# Mutating a minibinder against an SseB N-terminal domain protein

The target was an SseB protein N-terminal domain-containing protein from Janthinobacterium.

Target sequence: MTATPVLTPLKSAFQQSRAENNIELILPELLAAQLHVVIGGQSEQIDLFLVPSPNPERRCVTVAEDPAFLAGIAFPNIPVTGAQLLASIPAEIEVVILHGDGANYLTREQLAWFRRMLAPAA

Starting binder sequence: PEKKPSEMSDKELREAALEFLIMSEKELGEFAYDYAILGKEPERYPLSPDSDNGKMYRVLADALRNQ

The two are predicted to dock like this:
Amino acid sequence: MTATPVLTPLKSAFQQSRAENNIELILPELLAAQLHVVIGGQSEQIDLFLVPSPNPERRCVTVAEDPAFLAGIAFPNIPVTGAQLLASIPAEIEVVILHGDGANYLTREQLAWFRRMLAPAA
Amino acid sequence: PEKKPSEMSDKELREAALEFLIMSEKELGEFAYDYAILGKEPERYPLSPDSDNGKMYRVLADALRNQ
């Protein structure tokens, strides 16, 4: 069985968010997703492996719902939930999600907004 | 000159988060292929083993290794 790009709930949420101008459609599907995160470190210290973002001077970590979409990257990847990703990525770091036939990005502002939406009410 | 998310009100941040790149998924994939797959201009960001996120990634990596 080959790794074929599919329209997952998360990918569909990105498409609908663009169509409806509503970023909030992404959050439930992001939280539920399993994302394989590219890392570059040993067991004692884990490095995030960062690449340039289309946003100038910003960097992103690379993830994919299917590790087959990370084929060709010389560094290992580990699975996390989207909730774990959102809780762990430093505030200035963006995310690129590879789908095999395209990509989506989460900007630092989108990630920050999702974190605020999830914060306990004071 | 851009305001950091930590400096934004909820209203400001929500408005900023509504901004999307106008590039299509395919155009974003072409950009991502150059940098994420081909590895142009990579950067390592070490996660301190004493930090919450460093500990979390270590636990997850160890769990995968033990399967």

All structures and outcomes described here were predicted computationally and have not been tested by experiment.

## 1. R14I/K26L

Predicted binding after R14I/K26L deteriorated sharply. In the binder's first helix, Arg14 had formed a salt bridge with target Glu24 and rested against Trp113, while binder Lys26 only grazed target Asp101. Both positive charges gave way to hydrocarbon, but the variant could not be placed reliably on the target, so the cause remained unresolved. The starting design stayed the parent sequence.

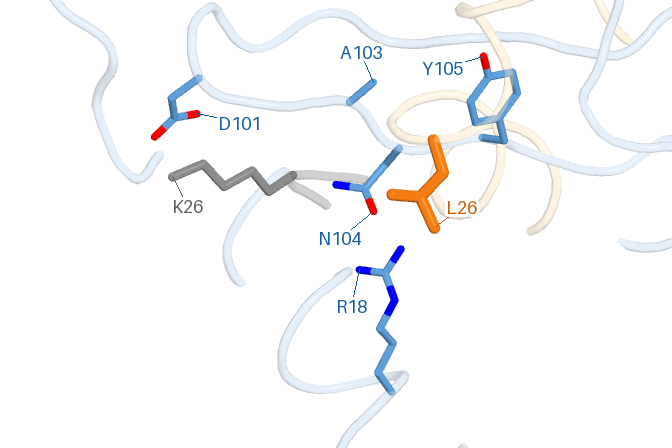
K26L, with the variant laid onto the parent's pose, showing the old side chain in gray, the new in orange, and target residues including Asp101 and Tyr105 in blue. These views use one predicted model apiece and draw its polar contacts as dashes; the description keeps to bonds found in a majority of the models.

## 2. M8E/F20M/L60H

It seemed that M8E/F20M/L60H left predicted affinity lower, and the variant was dropped. Binder loop residue Phe20 had covered target Ser17, Asn21 and Ile23, whereas methionine turned toward Pro54 and Thr107. Binder position 8 lost its backbone hydrogen bond to target Arg116, and binder Glu2 lost its salt bridges. These losses may have outweighed a new hydrogen bond from binder His60 to the backbone of target Pro79.

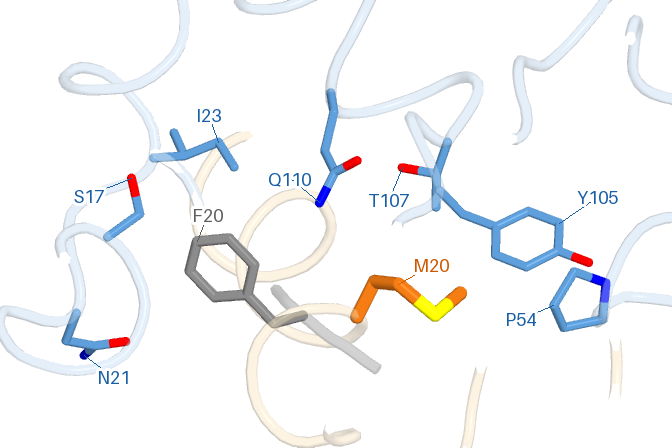
F20M with target Ser17, Asn21, Ile23, Pro54 and Thr107.

## 3. F20Y/L28V

F20Y/L28V counted as neutral for predicted binding, and the parent sequence was retained. Binder Tyr20, like methionine before it, left the target's Ile23 patch for Thr107. In the binder's second helix, Val28 kept leucine's contacts with target Ala103 and Tyr105 and added Asn104, suggesting that a smaller side chain sufficed there.

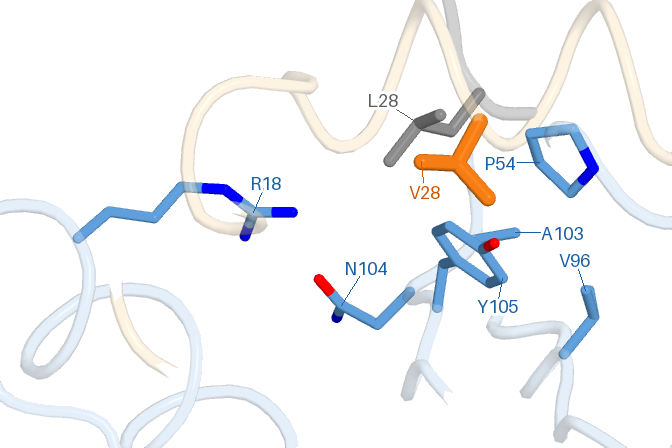
L28V with target Ala103, Asn104 and Tyr105.

## 4. E19S/L21M/L60E

The binder was altered by E19S/L21M/L60E, and its modelled grip stayed much as it was. Binder position 19 lost a backbone hydrogen bond to target Gln110, and position 21 exchanged target Pro54 and Tyr105 for Ser17 and Arg18. Binder Glu60 barely reached the target, like leucine before it, which may explain why a charge was tolerated. None of the mutations was kept.

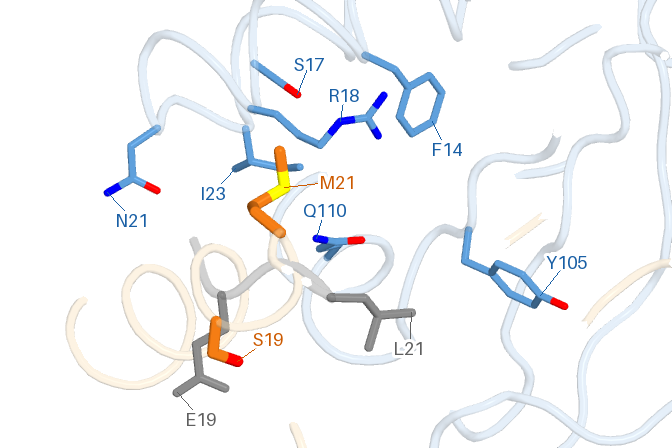
L21M and E19S with target Ser17, Arg18, Tyr105 and Gln110.

## 5. E2V/A16S

E2V/A16S was predicted to leave complex formation essentially unaffected, and was not adopted. Valine removed the salt bridges from binder Glu2 to target Arg58 and Arg108, but also an unfavorable approach to Glu109, so the effects may have offset each other. Binder Ser16 lay against target Glu109 just as alanine had.

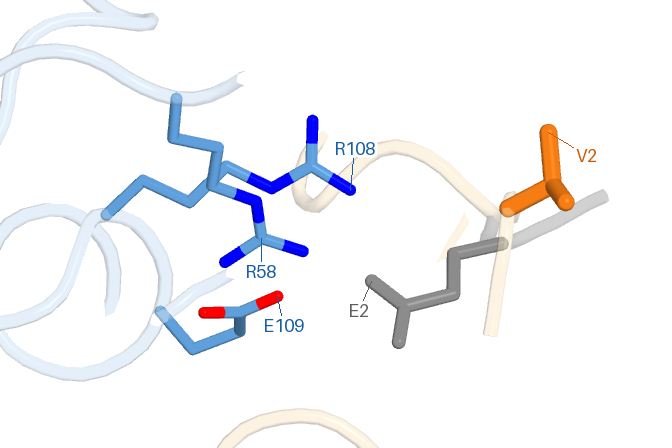
E2V with target Arg58, Arg108 and Glu109.

## 6. L13Y/Y35F

By prediction, L13Y/Y35F left the binder holding the target less tightly, and it was discarded. Binder Leu13 had nestled among target Glu109, Ala112, Trp113 and Arg116. Tyrosine, perhaps too bulky for this helical surface, retained only Trp113, and binder Glu2 lost its salt bridges. Binder Phe35 preserved the contact with target Pro52, making position 13 the likelier cause, though neither mutation was tested alone.

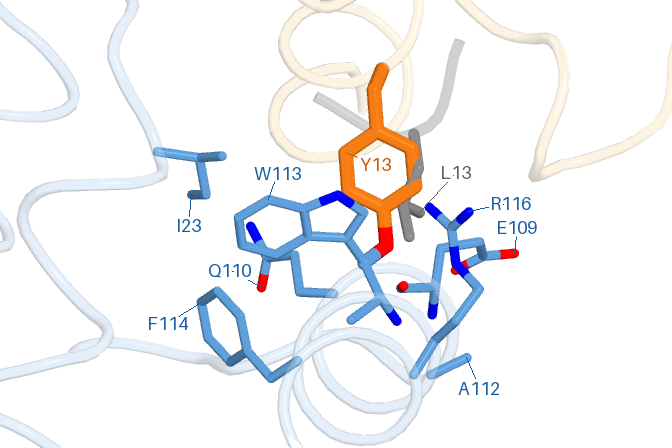
L13Y, with the parent laid onto the new pose, beside target Glu109, Ala112, Trp113 and Arg116.

## 7. F20L/L60P

Computed binding after F20L/L60P deteriorated, so the parent sequence stood. Binder Leu20 kept target Ile23 but traded Ser17 and Asn21 for Arg18, while binder Pro60 made no lasting contact. The binder also shifted on the target. Proline lacks the amide hydrogen that a helix needs and may have distorted the third helix, although its effect could not be separated from that of F20L.

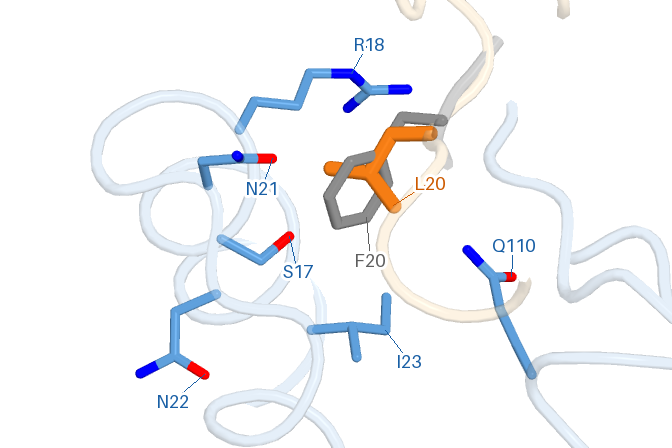
F20L with target Ser17, Arg18, Asn21 and Ile23.

## 8. E2G/E25L

E2G/E25L appeared to leave predicted affinity far lower, and was set aside. Binder Glu25, in the second helix, had formed salt bridges with target Lys11 and Arg18, a hydrogen bond with Asn104 and a backbone pairing with Ala103. The variant removed this carboxylate together with that of binder Glu2. No dependable complex emerged, so the contacts could not show whether lost charge or something else was responsible.

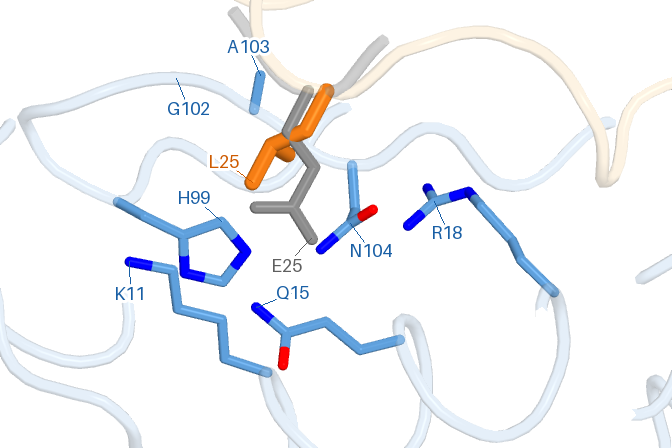
E25L with target Lys11, Arg18, Ala103 and Asn104.

## 9. L28Y/F31N

L28Y/F31N was a setback for predicted binding and was not kept. Binder Phe31 had lain against target Ser53 and Pro54, but the smaller, polar asparagine found no stable partner. Binder Tyr28 reached target Pro54 and kept Tyr105 while giving up Ala103. Either the missing ring at 31 or the extra bulk at 28 could have unsettled the second helix, which also lost contact with target Thr62 and Leu98.

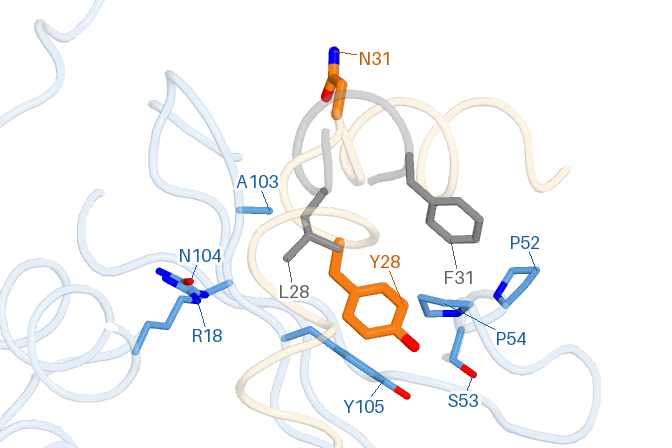
L28Y and F31N with target Ser53, Pro54, Ala103 and Tyr105.

## 10. L60H/L64Y

The binder received L60H/L64Y, and its expected grip was about the same. In its third helix, His60 hydrogen-bonded to target Gln84 and the Pro79 backbone, where leucine had scarcely touched. Binder Tyr64 added target His36 to the existing contacts with Ile78 and Pro79. The new polar bonds may only have repaid the cost of displacing water. The parent sequence was unchanged.

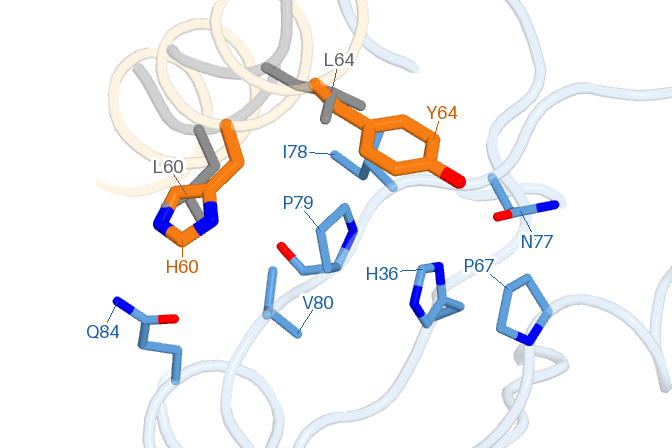
L64Y and L60H with target His36, Ile78, Pro79 and Gln84.

## 11. L28I/E43H

L28I/E43H left modelled complex formation largely unaffected and was not carried forward. On the binder's strand, His43 replaced a salt bridge to target Arg59 with packing against Arg59 and Leu50. The backbone hydrogen bond to target Leu50 survived, suggesting that strand pairing mattered more than charge. Binder Ile28 made the same contacts as valine had.

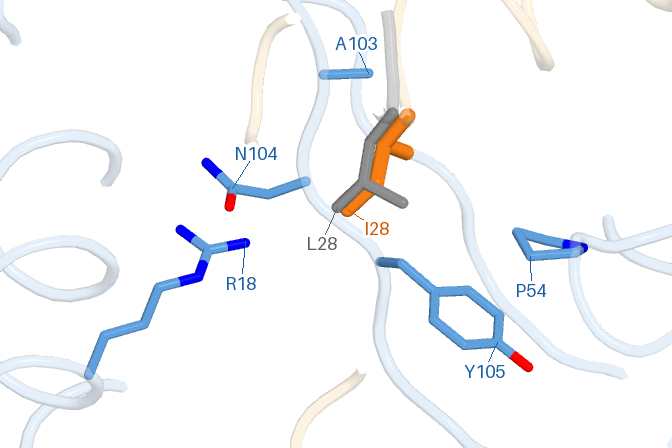
L28I with target Ala103, Asn104 and Tyr105.

## 12. L18K/E25P/Y35R

L18K/E25P/Y35R was expected to leave the binder attached about as tightly, and the parent sequence remained. Binder Lys18 gave up target Asn22 and Ile23, while binder Arg35 kept target Pro52 and added Val51. Binder Pro25 lost glutamate's salt bridges but preserved the backbone bond to target Ala103. Those bridges thus seemed dispensable here, and their loss alone was unlikely to explain E2G/E25L.

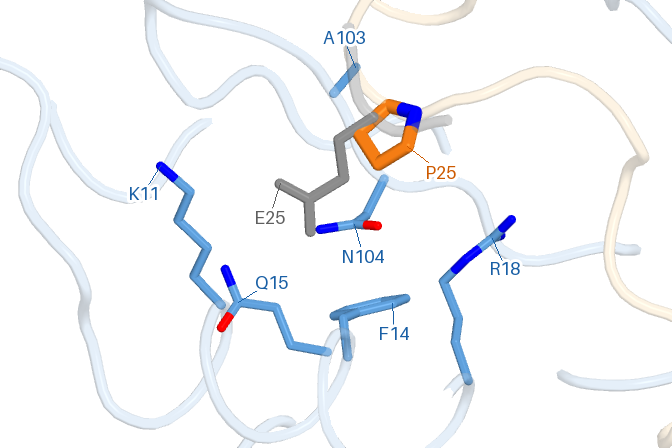
E25P with target Lys11, Arg18, Ala103 and Asn104.

## 13. S6E/A32F/M56L

Predicted binding after S6E/A32F/M56L improved, and this variant became the parent sequence. Binder Ala32, in the second helix, had only brushed the target. Phenylalanine reached target Val51, Ser53, Pro54, Cys60, Val96 and Tyr105, apparently filling a largely nonpolar hollow. Binder position 56 moved from target Gln84 to Leu48 and Ser88, while position 6 stayed peripheral. Burial of the ring was a plausible source of the gain, but no variant isolated it.

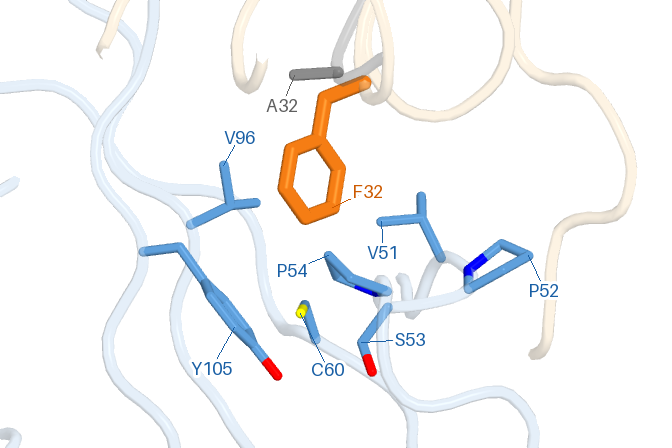
A32F with target Val51, Pro54, Cys60, Val96 and Tyr105.

## 14. P5V/L28A

It seemed that P5V/L28A left predicted affinity higher, and both mutations entered the parent sequence. In the binder's N-terminal loop, Val5 kept proline's contacts with target Arg108, Ala112 and Arg116, adding packing against Ala91 and a backbone hydrogen bond to Glu92. Valine's amide hydrogen, absent in proline, may have allowed that bond.

Binder Ala28 released target Asn104 and Tyr105 and touched only Ala103, possibly making room for binder Phe32 one helical turn away. The gain came despite loss of the salt bridge between binder Arg14 and target Glu24.

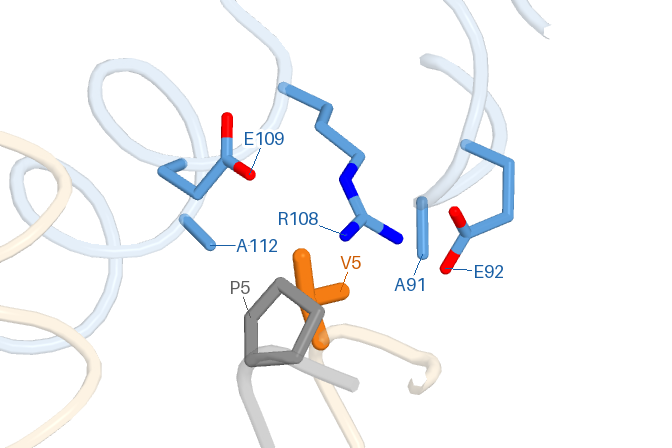
P5V with target Ala91, Glu92, Arg108 and Ala112.

## 15. R14Y/L47M/N53D

R14Y/L47M/N53D counted as a loss for predicted binding and was rejected. Binder Met47 still lay against target Ile46 and Leu48 but lacked leucine's backbone hydrogen bond to Ile46. Binder Asp53 drew away from target Pro90, whereas binder Tyr14 kept the contact with target Trp113. Fraying of the backbone pairing, or a new charge near a nonpolar surface, may have contributed.

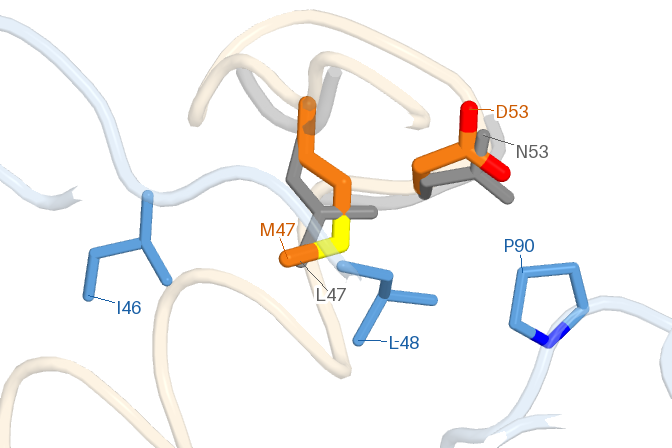
L47M and N53D with target Ile46, Leu48 and Pro90.

## 16. I22Y/Y33R

The binder was altered by I22Y/Y33R, and its computed grip stayed about the same. Neither position had engaged the target consistently. Afterward, binder Tyr22 merely skimmed target Tyr105 and binder Arg33 still had no partner, which probably explained the indifference. Neither mutation was retained.

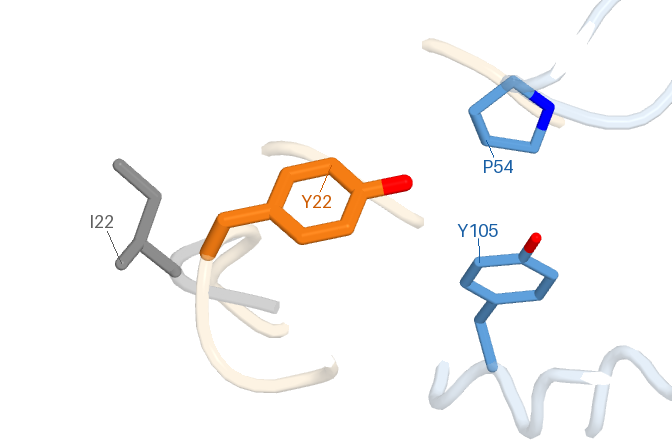
I22Y with target Pro54 and Tyr105.

## What the target asked of a binder

The best design was variant 14, which carried P5V/S6E/L28A/A32F/M56L and was predicted to bind far better than the start.

Final sequence: PEKKVEEMSDKELREAALEFLIMSEKEAGEFFYDYAILGKEPERYPLSPDSDNGKLYRVLADALRNQ

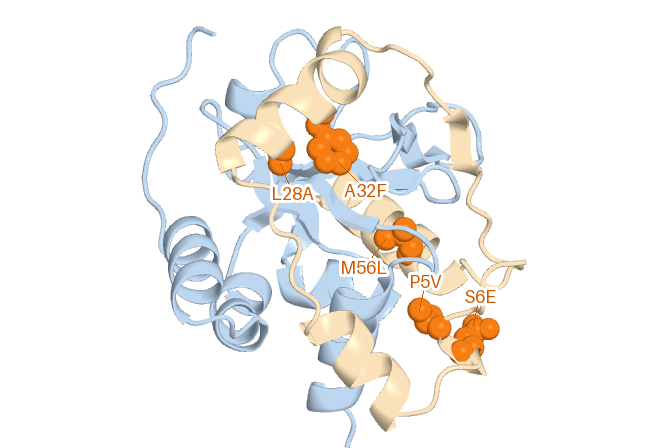
The final complex, with the target pale blue, the binder pale orange and side chains differing from the start as orange spheres.

The predictions favored an aromatic ring at binder position 32, against target Val51, Pro54, Cys60, Val96 and Tyr105, flanked by binder Phe31 and a small residue at 28. They also favored aliphatic side chains at binder positions 5 and 13, along the target helix from Arg108 to Arg116, and at 56, beside target Leu48. Backbone bonds from binder positions 43, 45 and 47 to target Leu50, Leu48 and Ile46, and from binder 25 to target Ala103, appeared more important than any single salt bridge.

The predictions disfavored variants that put tyrosine at binder position 13 or 28, a small polar residue at 31 or proline in the third helix, or that lost the backbone bond at 47. The poorest results followed paired replacements of charged residues by nonpolar ones or glycine, at 14 and 26 or at 2 and 25. Because mutations always came in groups, each of these single-position preferences remained an inference.